# Side-chain replacements in a nanobody against a putative quinol monooxygenase

The starting design was a 126-residue nanobody (VHH) directed at a putative quinol monooxygenase from *Mammaliicoccus sciuri*. All structures and binding effects described here came from computation rather than measurement. Residues are numbered sequentially along each chain, not by an antibody scheme.

Target sequence: MVEKDYVYCTAIIKSTNKVDYDQLIDIFKELEKNTSEEEGCISFQVIPMLKEKGTIALWEVWKDKEAFYKHHSFSHTIRIAEQKLTEVIVFESSVKLEI

Starting design: DVQLVESGGGLVQAGGSLRVSCAASGRTSSNYLLGWFRQAPGKEREFVAAINVGGGTTYYADSVKGRFTISRDSAKNTVYLQMNSLKPEDTAVYYCAAIVFYVGRNGGLAPPEYYWGQGTQVTVSS

Co-folded model of the target and the binder:
Amino acid sequence: MVEKDYVYCTAIIKSTNKVDYDQLIDIFKELEKNTSEEEGCISFQVIPMLKEKGTIALWEVWKDKEAFYKHHSFSHTIRIAEQKLTEVIVFESSVKLEI
Amino acid sequence: DVQLVESGGGLVQAGGSLRVSCAASGRTSSNYLLGWFRQAPGKEREFVAAINVGGGTTYYADSVKGRFTISRDSAKNTVYLQMNSLKPEDTAVYYCAAIVFYVGRNGGLAPPEYYWGQGTQVTVSS
Repeated sequence: MVEKDYVYCTAIIKSTNKVDYDQLIDIFKELEKNTSEEEGCISFQVIPMLKEKGTIALWEVWKDKEAFYKHHSFSHTIRIAEQKLTEVIVFESSVKLEI
Repeated sequence: DVQLVESGGGLVQAGGSLRVSCAASGRTSSNYLLGWFRQAPGKEREFVAAINVGGGTTYYADSVKGRFTISRDSAKNTVYLQMNSLKPEDTAVYYCAAIVFYVGRNGGLAPPEYYWGQGTQVTVSS
């Protein structure tokens, strides 16, 4: 079953207020576009939540764990992570990290 | 935390070769990628190559495929980037990077933490 092997990730992230919320959404929509083009990305959705709370939901589906790891090595991902525009409030996944 | 120390940069003529090295220390038993990014003057930092320290899988930017080779000496905990057929556009500060995937809540995945070296200059003259 192909769907059973997918890696699902769900996150709620919150603005650090370094940019206004509408600008933050534009930045993350660009990330959504670039991430969706990654070979191992099945789905990557940026969902604006309540503006007054400054939150965004991320809904991610990856072909496998390697696709998730590769996503975090791409410049389009690291560029945003380094700017510290958000902080993670919740991050959950459908698989465990094997040590 | 992870400490990263680069070496091996320098000046080379176009068409030449260089090897840069990155010694990693302070790592714990976590899954991570060890690799290289570069930043040319006036440009944003971009991915070059990485290796998964567990399984040895390698990743390359399209712009360097076939010319650059990343490798790892696990005994020395050192990663190497062999750069062949260098072009003037390869001129940049090359940064070693570690992308560490810690165990998330309930044992799941989590966003990684990024660690950077100080950089080593590579200059390719025409």

The nanobody lay across the target's helical surface, with framework residues F37, F47 and W116 against target S73 and I78. Binder E44 and R45 formed salt bridges with target R79 and E82, respectively. CDR3 covered target F68, Y69 and H72 and extended to the stretch from F91 to L97. Each mutant was compared with the parent sequence, meaning the best design at that point.

## L109V

Given L109V, the mutant was expected to fall far short of the parent sequence in binding the target. In CDR3, L109 had nestled against target F68, S93, V95 and L97, with its backbone hydrogen-bonded to S93. The mutant could not be placed reliably on the target. Valine is also hydrophobic, but it is shorter and branches nearer the backbone, so it probably could not fill the same space.

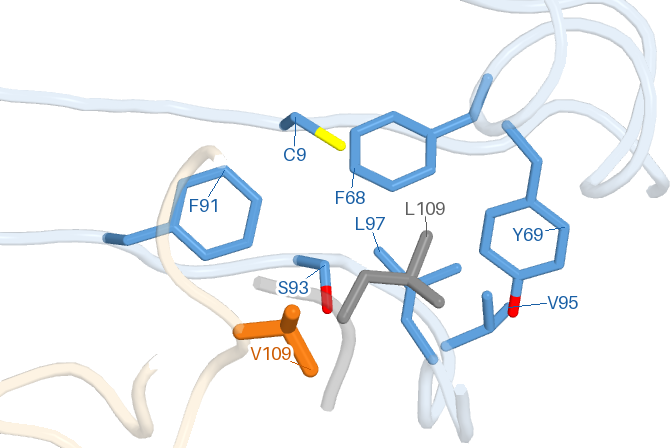
L109V near target F68, S93, V95 and L97, with the old side chain in gray, the new one in orange and target residues in blue. Here and below, any dashes link polar atoms that lie close in one sampled model; the description keeps to bonds found in a majority of the models.

## N52Y and P112I

With N52Y and P112I included, the binder was predicted to underperform the parent sequence by a wide margin. N52 in CDR2 had only grazed target Y69, while P112 in CDR3 had rested on target H72. No dependable binding position emerged. Added bulk at 52 or the loss of proline's backbone restraint could have been responsible.

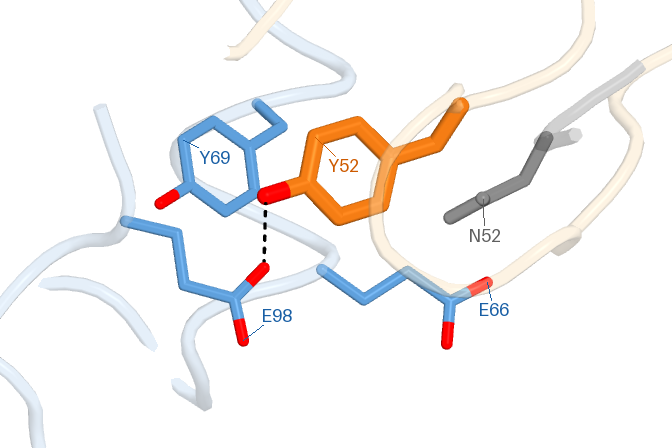
N52Y with target E66, Y69 and E98.

## G107L

After G107L, the predicted affinity was much lower. G107 in CDR3 had formed a main-chain hydrogen bond with the backbone of target L97, and the mutant's placement was uncertain. Glycine permits close approach and unusual backbone angles, either of which a side chain may have prevented.

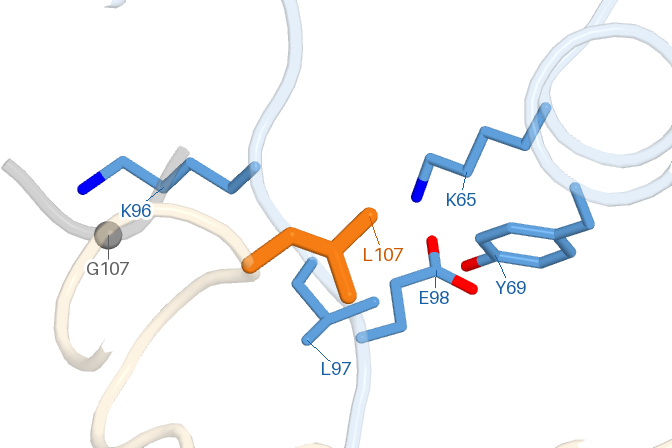
G107L, overlaid on the parent's pose, near target K96, L97 and E98.

## L33F and L109Q

In terms of modelled binding, L33F with L109Q was a large step backward. L33 in CDR1 had made only marginal contact with target Y69, whereas L109 had occupied the largely hydrophobic patch around target F68, V95 and L97. The complex was not predicted with confidence. A polar amide plausibly suited that patch poorly, although the phenylalanine may also have contributed.

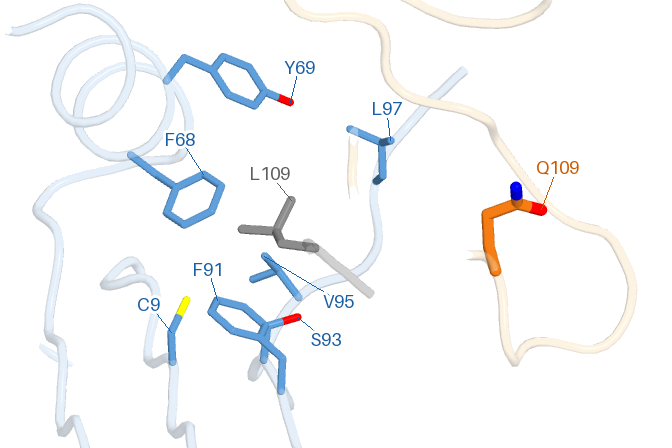
L109Q, overlaid on the parent's pose, among target F68, S93, V95 and L97.

## F101S and L109P

Against the parent sequence, the F101S/L109P mutant lost heavily on predicted affinity. F101 in CDR3 had lain against target F68, Y69 and H72, so both replacements reduced side chains that met F68. Serine offers little nonpolar surface, and proline lacks a backbone NH and constrains the loop. Either could explain why no convincing complex resulted.

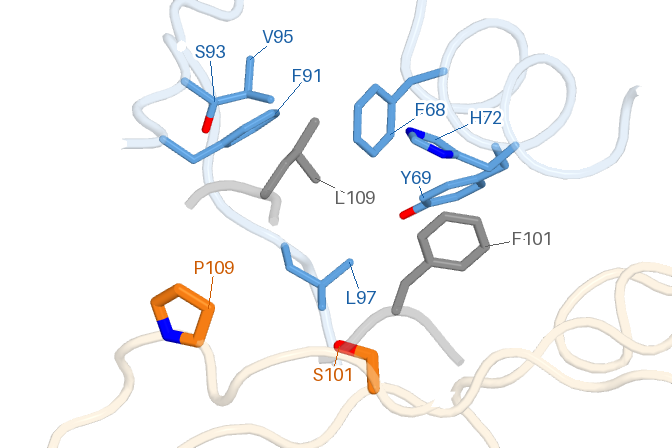
L109P and F101S, overlaid on the parent's pose, with target F68, Y69, H72 and L97.

## N31S, L33K and F101Y

Given N31S, L33K and F101Y, the mutant was expected to bind far more weakly than the parent sequence. All three original residues had bordered target Y69, with N31 in CDR1 hydrogen-bonding to it. The replacements shortened that polar side chain and brought a charge and a hydroxyl toward an aromatic surface. Without a reliable model of the complex, their effects could not be separated.

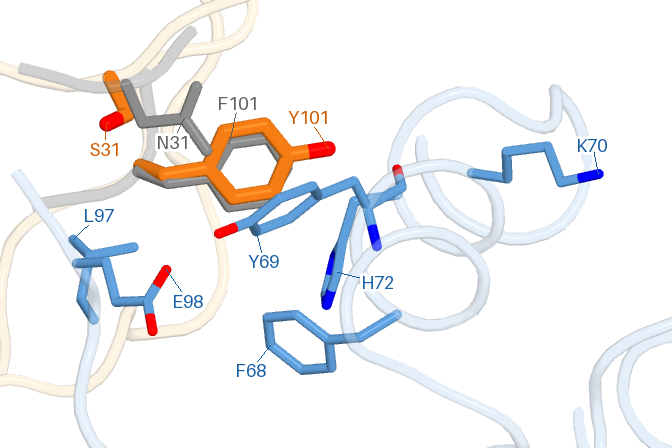
F101Y and N31S, overlaid on the parent's pose, near target F68, Y69 and H72.

## N31M and Y114L

As long as N31M and Y114L were present, the binder was predicted to trail the parent sequence badly. Y114 in CDR3 had hydrogen-bonded to the backbone of target H72 and leaned on I78. Leucine lacks tyrosine's hydroxyl, and methionine is a poor substitute for the amide of N31 that bonded to target Y69. Losing these polar anchors may have been why the binding position was unresolved.

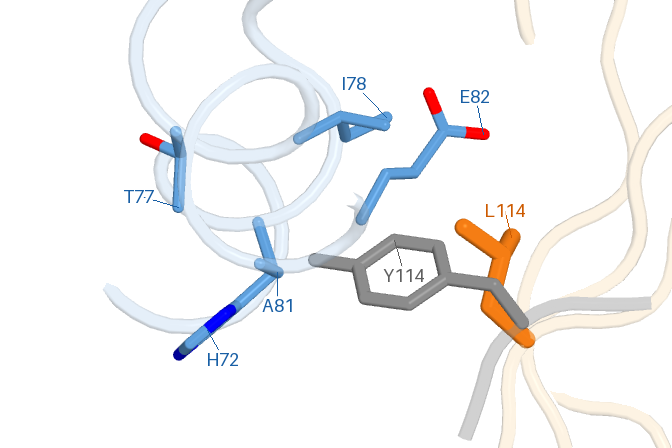
Y114L, overlaid on the parent's pose, beside target H72 and I78.

## S29N, Y59R and G107T

After S29N, Y59R and G107T, the computed affinity fell sharply. S29 in CDR1 had merely brushed target I99, Y59 in CDR2 had hydrogen-bonded to target E66, and G107 had paired with the target backbone. No trustworthy arrangement was found, even though arginine could in principle pair with E66. The result was consistent with a need for glycine at 107 but did not isolate it.

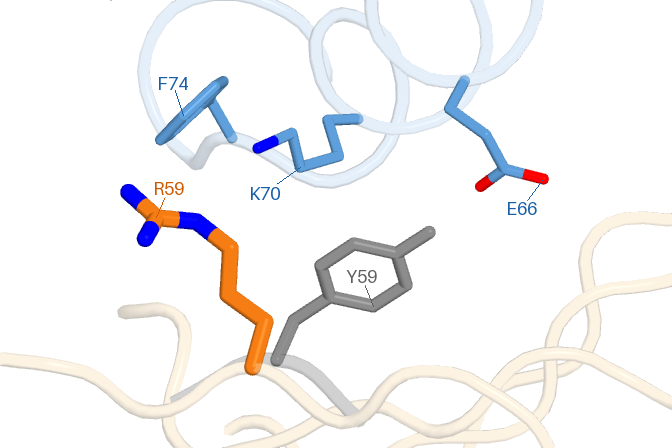
Y59R, overlaid on the parent's pose, with target E66, K70 and F74.

## F101W, G104N and G108Q

In terms of predicted binding, the CDR3 replacements F101W, G104N and G108Q were an improvement, and this mutant became the parent sequence. The nanobody shifted on the target, with W101 keeping contact with Y69 and H72 but not F68. G104 had lacked a stable contact, whereas N104 hydrogen-bonded to the backbone of target V88. G108 had skimmed target S93 and V95 to L97, whereas Q108 lay against I89 and V90 and bonded to the F91 backbone.

Binder N106 also gained hydrogen bonds to target E87 and the V88 backbone, and L109 reached target I99. Amide side chains can both donate and accept hydrogen bonds, which likely suited this strand's exposed backbone. No single replacement could be credited.

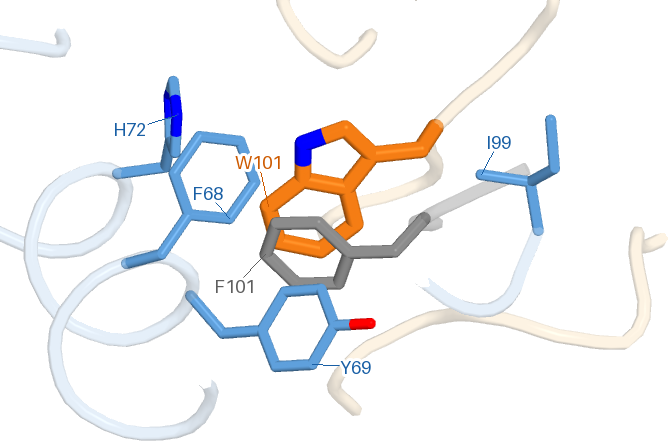
F101W with target F68, Y69, H72 and I99.

## A110Q

Against the parent sequence, the A110Q mutant roughly tied on predicted affinity and was not retained. A110 in CDR3 had scarcely reached target V88, while Q110 pressed against it and hydrogen-bonded to its backbone. However, binder N106 lost its bonds to target E87 and V88, suggesting that one set of contacts had been traded for another.

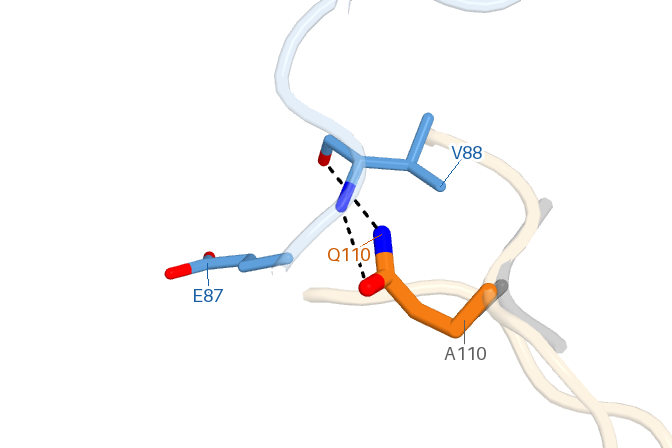
A110Q beside target E87 and V88.

## L33Y and G54S

Given L33Y and G54S, the mutant was expected to far surpass the parent sequence in binding, and both replacements were carried forward. Y33 kept the contact that L33 by then made with target Y69 and added a hydrogen bond to the backbone of target E98. Position 54 in CDR2 had no persistent target contact before or after.

Binder Y59 gained contact with target Y69 and a hydrogen bond to S73, and D62 formed a salt bridge with target K70. Binder I99, W101 and L109 lost contact with target S73, Y69 and F68, respectively. Tyrosine's ring and hydroxyl offered a plausible explanation for the gain, but an indirect effect of S54 could not be excluded.

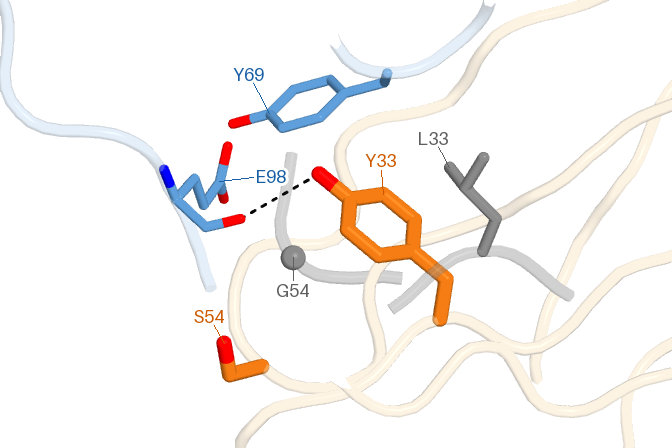
L33Y and G54S with target Y69 and E98.

## Y33N

With Y33N included, the binder was predicted to underperform the parent sequence severely. Y33 had spanned target Y69 and the E98 backbone, and the mutant had no well-defined position on the target. Asparagine can hydrogen-bond but was probably too short to bridge these sites.

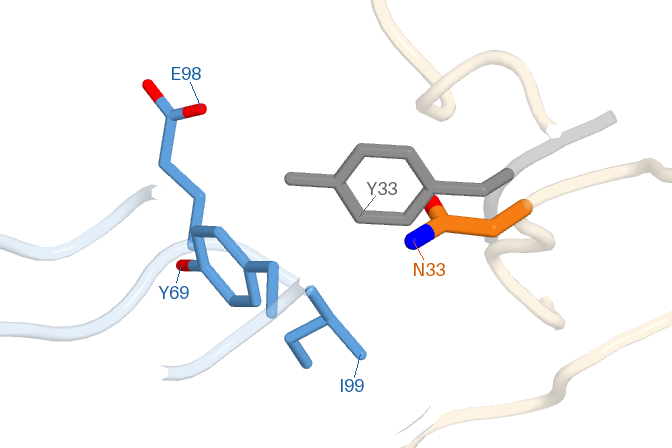
Y33N near target Y69, E98 and I99.

## A110Q with Y33 and S54 present

After A110Q in this background, the predicted affinity was higher, and the mutant became the parent sequence. Q110 again turned alanine's slight contact with target V88 into side-chain contact and a backbone hydrogen bond, and N106 again lost its bonds. This time, binder N104 gained a hydrogen bond to target E87. That compensation may explain why a previously neutral replacement now helped.

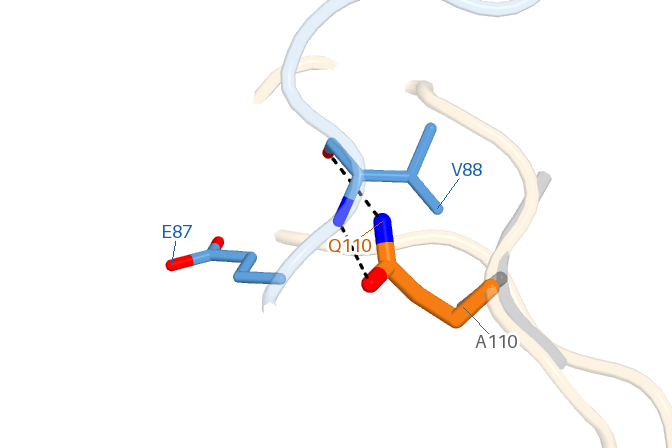
A110Q with target E87 and V88.

## Y33N with Q110 present

In terms of computed binding, Y33N was a major setback. The hydrogen bond from Y33 to the target E98 backbone disappeared, and N33 only grazed target Y69. Binder E44 and T57 lost hydrogen bonds to target S75 and E98, respectively, and binder K65 lost its salt bridge with target E66. These wider losses suggested that the tyrosine helped seat the whole nanobody.

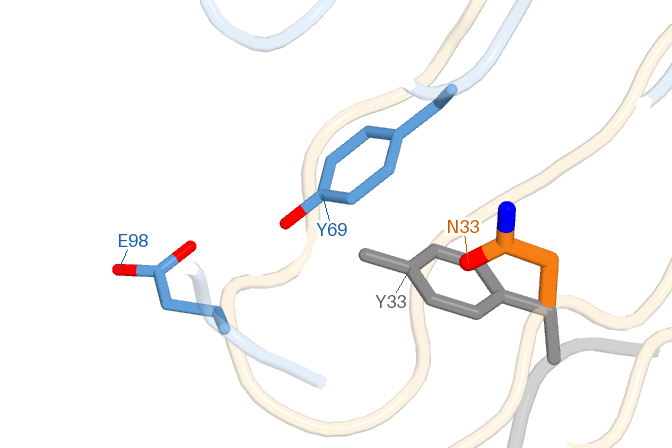
Y33N with target Y69 and E98.

## I99V

Against the parent sequence, the I99V mutant lost by a large margin on predicted affinity. Binder I99 in CDR3 had only lightly touched target S73, yet removing one carbon left the complex poorly determined. The contacts did not explain this, although the isoleucine may have supported the loop's shape.

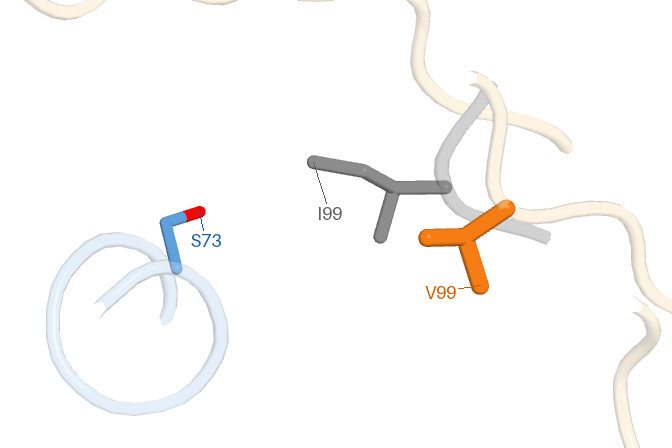
Binder I99V, overlaid on the parent's pose, beside target S73.

## N52V, T57R and Q110V

Given N52V, T57R and Q110V, the mutant was expected to fall far below the parent sequence in binding. In CDR2, N52 had lain at the edge of target E98 and T57 had hydrogen-bonded to it. Valine at 110 could not reproduce glutamine's side-chain hydrogen bonding near target V88, and arginine may have been too long for position 57 despite its complementary charge. No reliable complex was obtained, and the cause remained unassigned.

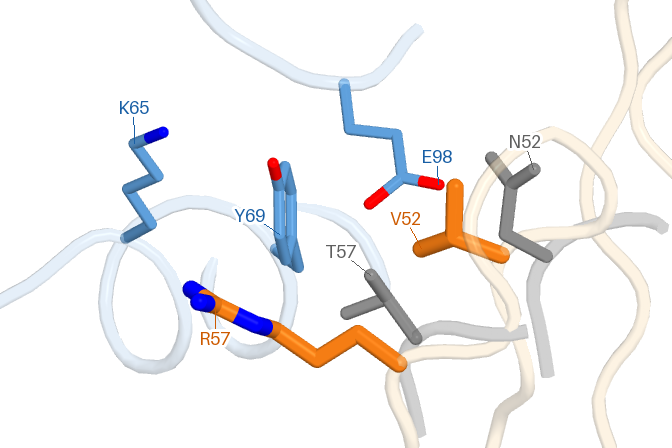
T57R and N52V, overlaid on the parent's pose, near target K65, Y69 and E98.

## Final design and preferences of the target

The best design carried L33Y, G54S, F101W, G104N, G108Q and A110Q. It was predicted to bind far better than the starting design, with a confidently modelled interface.

Final design: DVQLVESGGGLVQAGGSLRVSCAASGRTSSNYYLGWFRQAPGKEREFVAAINVSGGTTYYADSVKGRFTISRDSAKNTVYLQMNSLKPEDTAVYYCAAIVWYVNRNGQLQPPEYYWGQGTQVTVSS

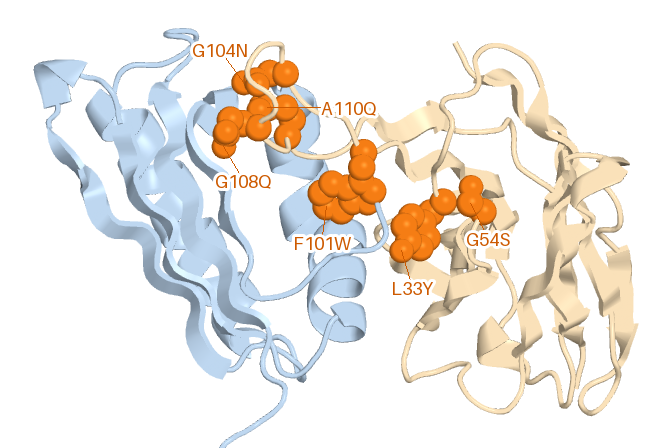
The final complex, with the target in pale blue, the binder in pale orange and the side chains that differ from the start as orange spheres.

The predictions favored large nonpolar surfaces at the centre of the site: binder W101 against target F68, H72 and I99, L109 against target F91 and I99, and F37, Y114 and W116 around target I78. They also favored polar groups able to reach exposed target backbone, namely Y33 at E98 and the amides of N104, Q108 and Q110 along V88 to F91. At the rim, binder E44, D62, K65 and E113 complemented target R79, K70, E66 and K84, respectively, although these pairs were not tested directly and D62 also lay near the like-charged target E39.

The predictions disfavored asparagine at binder position 33 and valine at 99. In the starting pose, they also disfavored leucine in place of G107 and valine in place of L109, and every combination that altered either position fared poorly. Even a lightly contacting residue could matter, and a new hydrogen bond was best judged alongside the contacts it displaced.